# An antibody interface on an anti-sigma factor antagonist

The target was an anti-sigma factor antagonist from the Bacteroidota/Chlorobiota group, possibly a single domain of the protein. Its site combined helices and loops, with hydrophobic side chains lying between basic and acidic stretches.

Target sequence: MQFSEERTGKFYVLNVSGRLDASTSSSFEEKLTSIIDSGEKNILINFKELDYISSMGLRVLLQAAKKVKVSQGSISLCEMKDNILEVFDIAGFTQVFQIYKTYNDAVA

Starting antibody Fv: VH: QVQLVQSGAEVKKPGASVKVSCKASGYTFTDYAIHWVRQAPGQGLEWMGEILPVLGNTNYNEKFKSRVTMTRDTSTSTVYMELSSLRSEDTAVYYCARYDADTRDILWGQGTTVTVSS VL: DIQMTQSPSSLSASVGDRVTITCRASQGTSSTVAWYQQKPGKAPKLLIYSTSSRQTGVPSRFSGSGSGTDFTFTISSLQPEDIATYYCQQYRGLHKTFGQGTKLEIK

Backbone model:
């Protein structure tokens, strides 16, 4: 699992690549927690290069969303492949996050 | 044991409201969305909406949006669905349901019969 | 919202027959279609998700296929215990929509 970070408009952008599974969820949690603890309130996660997400990866996202909401911030998502978006759809998680189809839609 | 237990049957007059409860046990309540689905006698399934208990976020079918309110109480692991301005066509069995993304299992409540008659 | 038009509304077939039920979506769903079985007095049971993926414990005679707006559910060899009403569901995005159902009976 690889991360890269940037600022664009109002967003602190976290780009993720690879797989969010049991073996990678702790590094994802550490990265998200660090960003939130540094004071970032408008976080955009770019899933363009994400190939898989497990329930453990989803739980990390839910916990991060809860944490940033305490600080009156939010987590937005973009660029999800259809198989990734389907997991969010059927699990009922699409209502938690502002989801943009493309990166450009999010940052415009 | 993992289960959803709903409140008992209700009989209401047109124009009234009904509030159905759905109590979860045996799993981490805040980690899963709860969906509400209804079925009128002899009719098909109709998705009414969902609530995600961790944040209280809701998402309603547009047909019901003006009349439905879903809430939760995390201290009792309970969600509520309230439908107002009842009509006779709201007579149905109302189900709560939880979906598990890893197992693809759906946990259903036992159903609550709501009868709307004059 | 996306509407699901399911056909036929009822179907009568013999044990061993191949049974086919179809759903048409009012617009594309990116293959986020599920199929449910409901027996009288019971909650629905998920059989197929993601158009063609069989849920754990579901017999191999049940299958799904389709793309775009046209989706098909098949029972390859009908068994007596398959008497039920079957529903398709689309679940792309915020709103979920069921088809009106197909009552399946055995001759």
């Amino acid at each position: 699992m690889q991360f890269s970070e940037e600022r664009t408009g109002k967003f602190y952008v976290l780009n993720v690549s690879g797989r969010l599974d049991a073996s990678t969820s702790s590094s994802f949690e550490e990265k998200l927690t660090s960003i939130i603890d540094s004071g970032e309130k408008n976080i955009l996660i770019n899933f363009k290069e994400l190939d898989y997400i497990s329930s453990m990866g989803l739980r990390v996202l839910l916990q991060a969303a809860k944490k940033v909401k305490v600080s009156q911030g939010s987590i937005s998502l973009c660029e999800m492949k259809d198989n990734i978006l389907e997991v969010f759809d059927i699990a009922g998680f699409t209502q938690v996050f502002q989801i943009y189809k493309t990166y450009n839609d999010a940052v415009a | 044991q993992v289960q959803l237990v709903q409140s008992g049957a209700e009989v209401k007059k047109p124009g009234a409201s009904v509030k159905v409860s759905c109590k979860a046990s045996g799993y981490t309540f805040t980690d899963y969305a709860i969906h509400w689905v209804r079925q009128a006698p002899g009719q098909g399934l109709e998705w009414m909406g969902e609530i995600l208990p961790v944040l209280g976020n809701t998402n309603y079918n547009e047909k019901f949006k003006s009349r439905v309110t879903m809430t939760r109480d995390t201290s009792t692991s309970t969600v509520y669905m309230e439908l107002s301005s009842l009509r006779s066509e709201d007579t149905a069995v109302y189900y709560c349901a939880r979906y598990d993304a890893d197992t693809r299992d759906i946990l259903w409540g036992q159903g609550t019969t709501v009868t709307v008659s004059s | 919202d996306i509407q699901m038009t399911q056909s036929p509304s009822s179907l009568s077939a013999s044990v061993g027959d191949r049974v086919t039920i179809t759903c048409r979506a009012s617009q594309g769903t990116s293959s986020t279609v599920a199929w449910y079985q409901q027996k009288p007095g019971k909650a629905p049971k998920l059989l197929i998700y993601s158009t063609s993926s069989r849920q754990t414990g579901v017999p191999s005679r049940f299958s799904g296929s389709g793309s775009g707006t046209d989706f098909t559910f098949t029972i390859s060899s009908l068994q007596p215990e398959d008497i039920a009403t079957y529903y398709c569901q689309q679940y792309r995005g915020l709103h979920k929509t069921f088809g009106q159902g197909t009552k399946l009976e055995i001759k």

All structures and binding changes here were computed, and none was measured. Numbering runs sequentially along each chain, and residues marked heavy or light belong to the antibody. Each variant was built on and compared with the reference, the best design up to that point.

## Contacts near target Gln95 and Asp89

Heavy D31S/N57K was predicted to leave binding about the same. In CDR-H1, Ser31 gave up the aspartate's salt bridge to target Arg59. In CDR-H2, Lys57 kept the packing on target Gln95 and added a hydrogen bond to its backbone. Loss and gain may have cancelled, and neither mutation was kept.

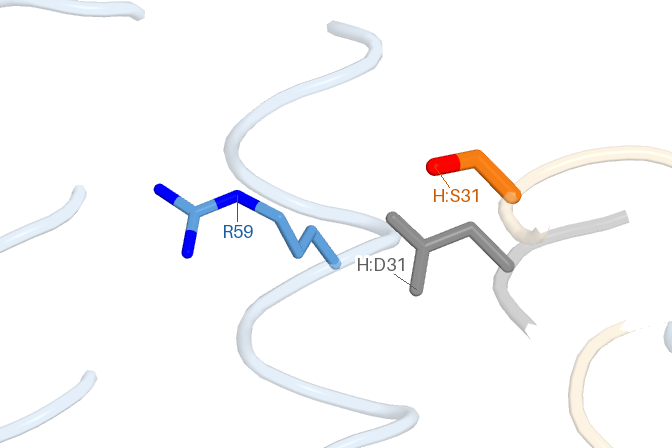
Heavy D31S near target Arg59, with the old side chain gray, the new one orange and target residues blue. Throughout, dashed lines are the polar contacts of just the one model drawn; the text goes by what most predictions agree on, which may be fewer bonds.

Computed binding hardly moved with heavy L55F and light S30D/H95R, so the reference stood. Heavy Phe55 in CDR-H2 covered target Lys66 and Val96, as leucine had, and also reached Ala65. Neither new light residue touched the target steadily. The larger ring seemed tolerated without evident benefit.

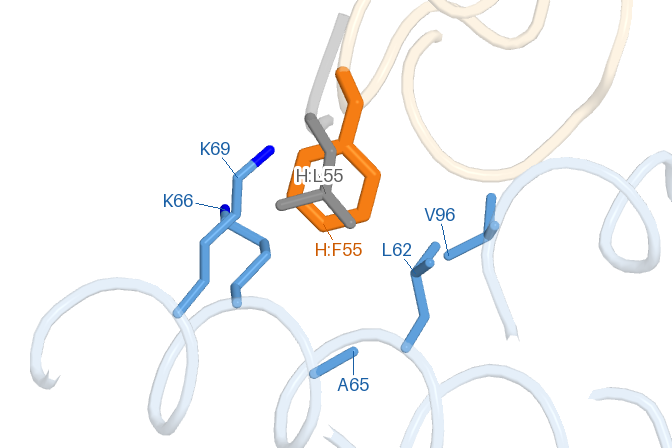
Heavy L55F with target Leu62, Ala65, Lys66, Lys69 and Val96.

Heavy N59S with light G93R made no real difference to predicted affinity and was set aside. Heavy Ser59 still lay against target Gln95. Light position 93, in CDR-L3, bonded to target Asp89 through its backbone, which arginine could do as well as glycine. Neighboring light Arg92 lost its salt bridge to Asp89, suggesting that this pairing was dispensable.

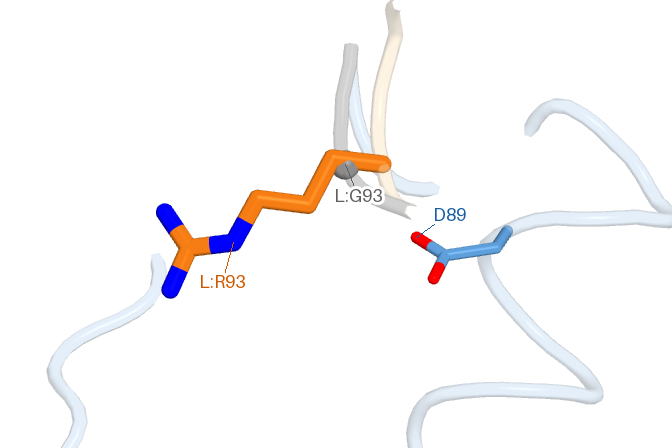
Light G93R beside target Asp89.

## The Phe93 patch and the acidic stretch

Heavy L52Y with light R92Q was predicted to bind far worse and was dropped. Heavy Leu52 in CDR-H2 had rested on target Leu62 and Phe93, while light Arg92 had contacted Leu85 and Asp89. The variant could not be placed reliably, so its contacts were unknown. Tyrosine may have crowded the hydrophobic patch, but the two mutations were not separated.

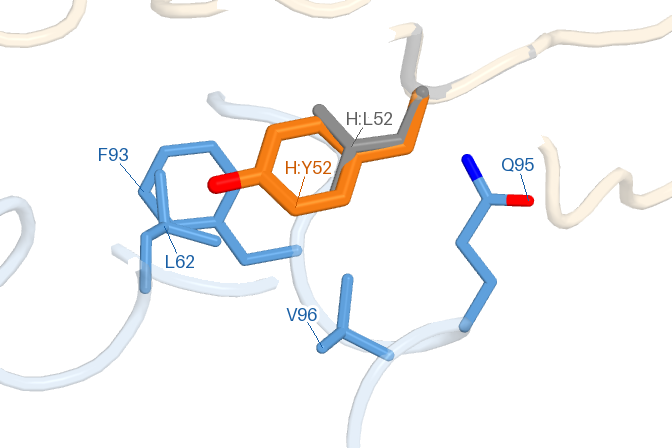
Heavy L52Y overlaid on the reference pose, with target Leu62, Phe93, Gln95 and Val96.

Light T32R/R92K was expected to enhance affinity and became the reference. In CDR-L1, Thr32 had simply leaned on target Glu86. Arg32 retained that contact, formed salt bridges to Asp82 and Asp89, and hydrogen-bonded to the Asp82 backbone, while light Lys92 only brushed Asp89. A long cationic side chain at position 32 plausibly suited this acidic cluster, although the gain belonged to the pair.

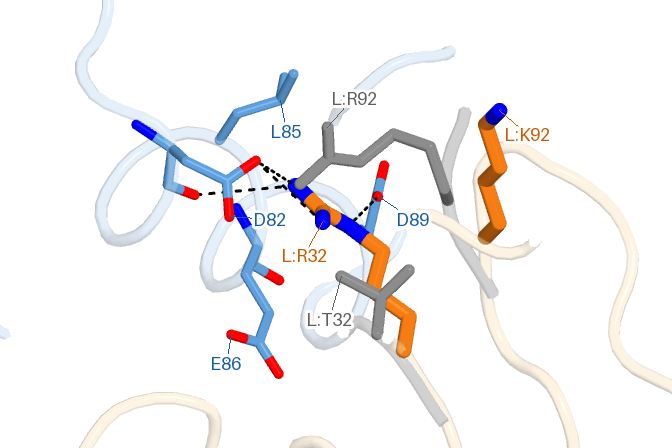
Light T32R/R92K facing target Asp82, Leu85, Glu86 and Asp89.

With heavy R104I alone, computed binding went down. In the current reference, this CDR-H3 arginine formed a salt bridge with target Glu86 and lay against Ile90. Isoleucine made no lasting contact, probably lacking both the reach and the charge. Arg104 was retained.

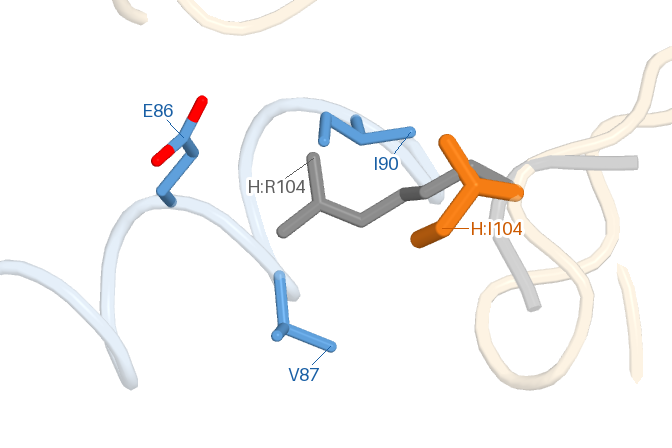
Heavy R104I near target Glu86, Val87 and Ile90.

## The surface around target Ile90

Heavy N57M/A101V was predicted to improve binding, and both mutations were carried forward. In CDR-H3, Ala101 had touched target Ile90 and Ala91, whereas Val101 nestled among Ser55, Leu58, Val87 and Ala91. Heavy Met57 added target Val96 to the existing Gln95 contact. Fuller nonpolar packing at either position could explain the gain.

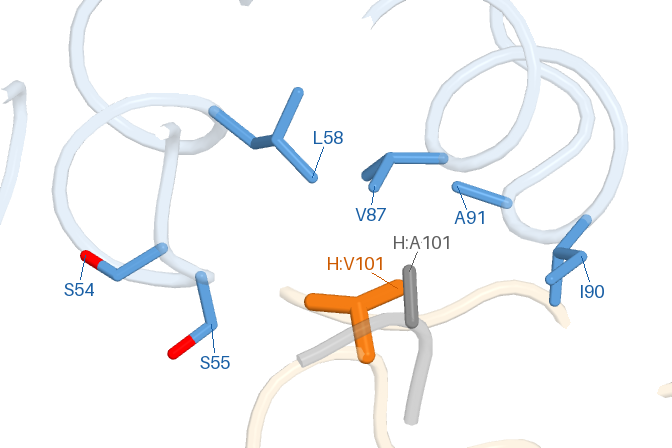
Heavy A101V among target Ser55, Leu58, Val87, Ile90 and Ala91.

Light Y91V/L94P, both in CDR-L3, was expected to reduce affinity and was not kept. Tyr91 had hydrogen-bonded to target Glu86 and packed against it and Ile90. Valine, shorter and without a hydroxyl, held only Ile90. Pro94 merely grazed target Thr94, where leucine had covered Thr94 and Gln95. Light Arg32 also lost its salt bridge to Asp82, so the cost may have had several sources.

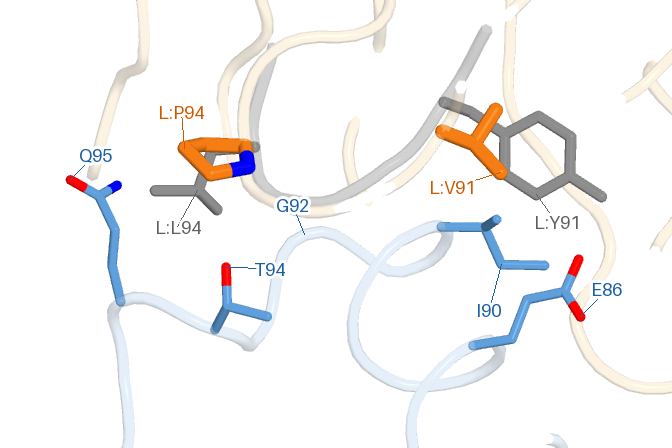
Light Y91V/L94P with target Glu86, Ile90, Thr94 and Gln95.

Computed binding fell sharply for heavy Y99F with light R32V/Y91E, leaving the reference in place. No trustworthy arrangement of the complex emerged. Heavy Tyr99 in CDR-H3 had packed on target Ile90, and both light residues had engaged the acidic stretch. Removing a positive charge and adding a negative one near Glu86 was a likely, though unisolated, cause.

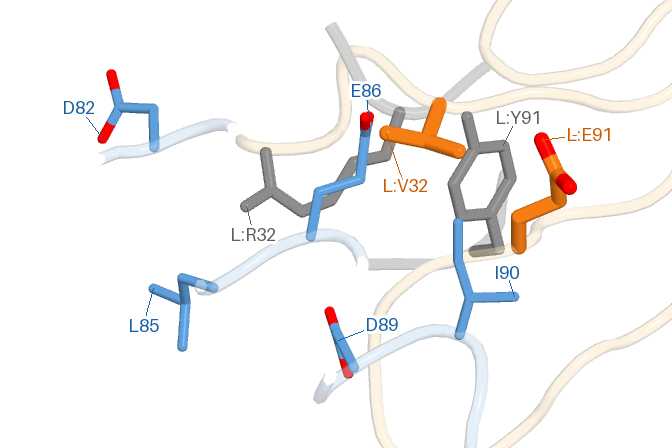
Light R32V/Y91E with target Asp82, Glu86, Asp89 and Ile90.

## CDR-H2 and CDR-L1

Heavy L52A/V54W was predicted to impair binding and was discarded. Ala52 kept target Phe93 but lost Leu62. Trp54 spread beyond valine's contact with Leu62 onto Ala65, Lys66 and Val96, while heavy Leu55 lost its hold on Val96. The bulky ring may have displaced its neighbor, or alanine may have left a gap.

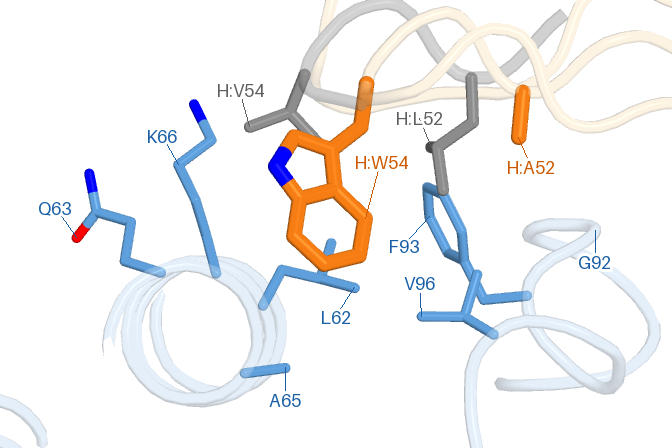
Heavy L52A/V54W against target Leu62, Ala65, Lys66, Phe93 and Val96.

Light R32H left predicted affinity essentially unchanged, and arginine stayed. Histidine gave up the salt bridges but still packed on target Glu86 and hydrogen-bonded to Asp89. This qualified the earlier charge argument: a polar side chain reaching Asp89 appeared to be enough.

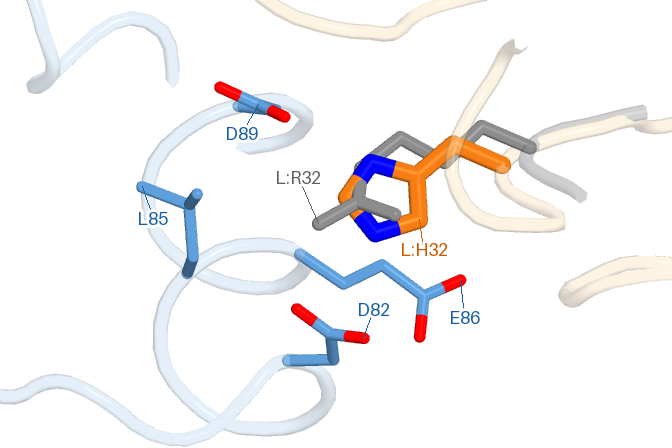
Light R32H facing target Asp82, Leu85, Glu86 and Asp89.

Computed binding went up with heavy V54L, which became the reference. Valine had reached only target Leu62, while leucine also lay along Gln63 and Lys66. Heavy Leu55 picked up Leu62 as well. This single mutation suggested that a modestly longer aliphatic side chain fitted the helix face without disturbing its neighbors.

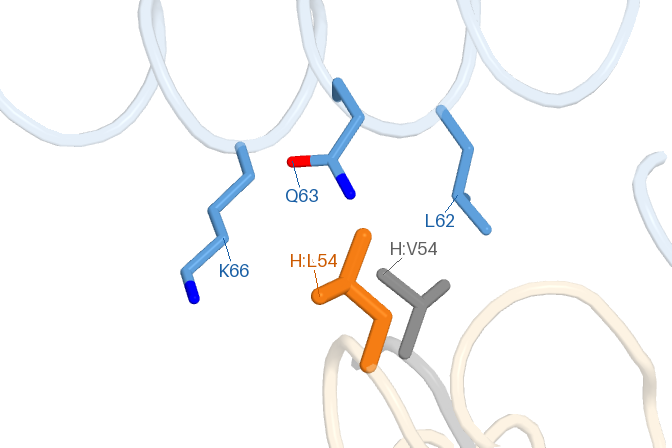
Heavy V54L against target Leu62, Gln63 and Lys66.

## The heavy loops and the target's 92–96 loop

Heavy Y32N with light L94Y was predicted to bind worse and was not adopted. Heavy position 32, in CDR-H1, made only glancing contacts before and after. Light Tyr94 held target Gln95 but lost Thr94, and packing thinned around heavy Leu52, Leu55 and Val101. Both replacements tried for light Leu94 had thus weakened its Thr94 contact, though neither was tested alone.

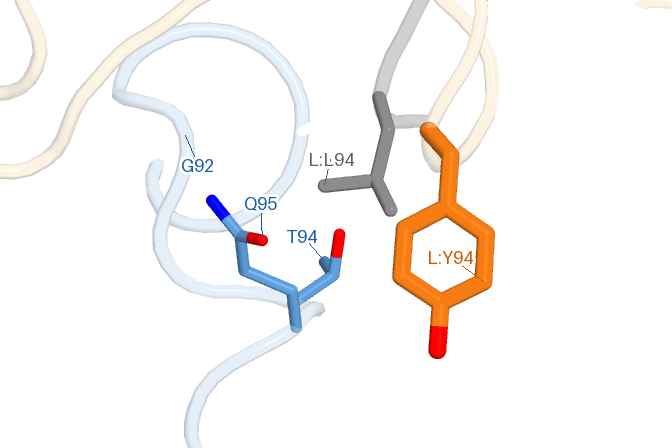
Light L94Y beside target Gly92, Thr94 and Gln95.

Heavy L52Y/L54E/D102G was expected to reduce affinity greatly and was rejected. The antibody shifted on the target. Tyr52 sat on target Ala91 and Phe93 instead of Gly92, Phe93 and Gln95, and charged Glu54 lost leucine's packing along the helix. In CDR-H3, Gly102 could not supply the aspartate's hydrogen bonds to target Ser55. Any of these could have contributed, but tyrosine at heavy 52 had again accompanied a large predicted loss.

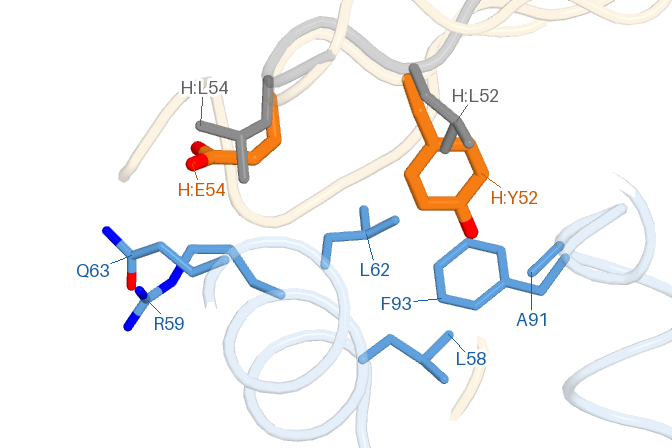
Heavy L52Y/L54E with target Arg59, Leu62, Gln63, Ala91 and Phe93, the reference overlaid on the variant's pose.

Heavy L52V/M57N with light T51A was predicted to bind better and became the reference. Heavy Val52 kept target Phe93 and Gln95 and exchanged Gly92 for Val96. The restored heavy Asn57 touched the target only lightly, yet heavy Glu50 and the backbone of heavy Thr58 gained hydrogen bonds to Gln95. Smaller side chains may have let CDR-H2 settle against this loop, and methionine was evidently not required. Light position 51, in CDR-L2, had no stable contact either way, so contacts did not explain any role it played.

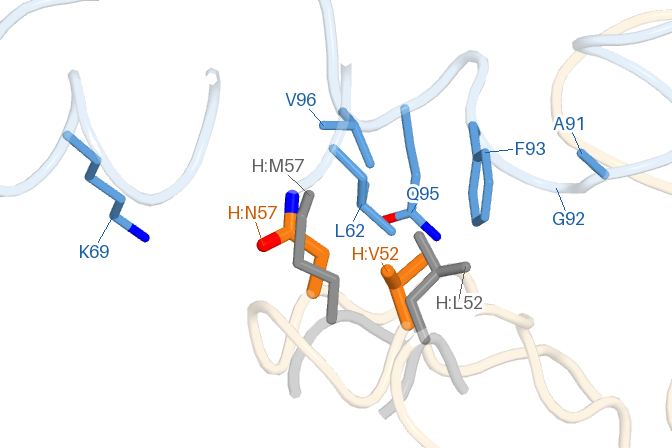
Heavy L52V/M57N near target Lys69, Phe93, Gln95 and Val96.

## What the target wants from a binder

That variant was the best overall, carrying heavy L52V/V54L/A101V and light T32R/T51A/R92K. It was predicted to bind far better than the starting antibody, with a confidently modelled interface.

Final design: VH: QVQLVQSGAEVKKPGASVKVSCKASGYTFTDYAIHWVRQAPGQGLEWMGEIVPLLGNTNYNEKFKSRVTMTRDTSTSTVYMELSSLRSEDTAVYYCARYDVDTRDILWGQGTTVTVSS VL: DIQMTQSPSSLSASVGDRVTITCRASQGTSSRVAWYQQKPGKAPKLLIYSASSRQTGVPSRFSGSGSGTDFTFTISSLQPEDIATYYCQQYKGLHKTFGQGTKLEIK

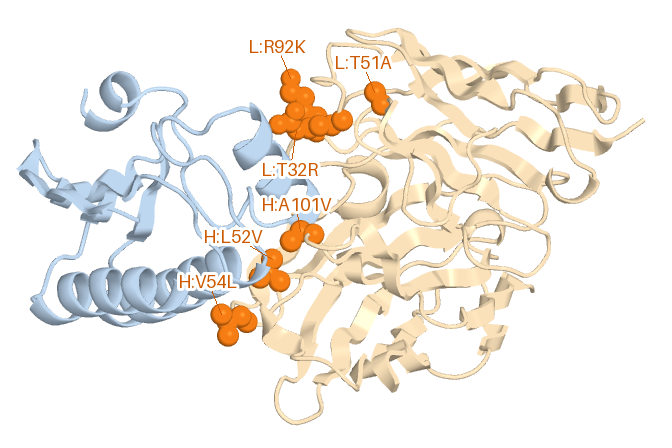
The final complex, with the target pale blue, the antibody pale orange and side chains that differ from the start as orange spheres.

On the hydrophobic surface, the predictions favored medium-sized aliphatic side chains: heavy Val52 against target Phe93 and Val96, heavy Leu54 along Leu62, and heavy Val101 between Leu58, Val87 and Ala91. Light Leu94 covered target Thr94 and Gln95, and heavy Tyr99 rested on Ile90.

At the acidic stretch they favored positive charge or hydrogen-bond donors: arginine or histidine at light 32, tyrosine at light 91 and arginine at heavy 104. Heavy Asp102 supplied hydrogen bonds to target Ser55, and heavy Glu50 and Thr58 to Gln95. Single mutations supported the choices at heavy 54, heavy 104 and light 32, while the rest depended on combinations or modelled contacts.

The predictions argued against isoleucine at heavy 104. Less certainly, they disfavored tyrosine or alanine at heavy 52, tryptophan or glutamate at heavy 54, glycine at heavy 102, valine at light 32, valine or glutamate at light 91, and proline or tyrosine at light 94.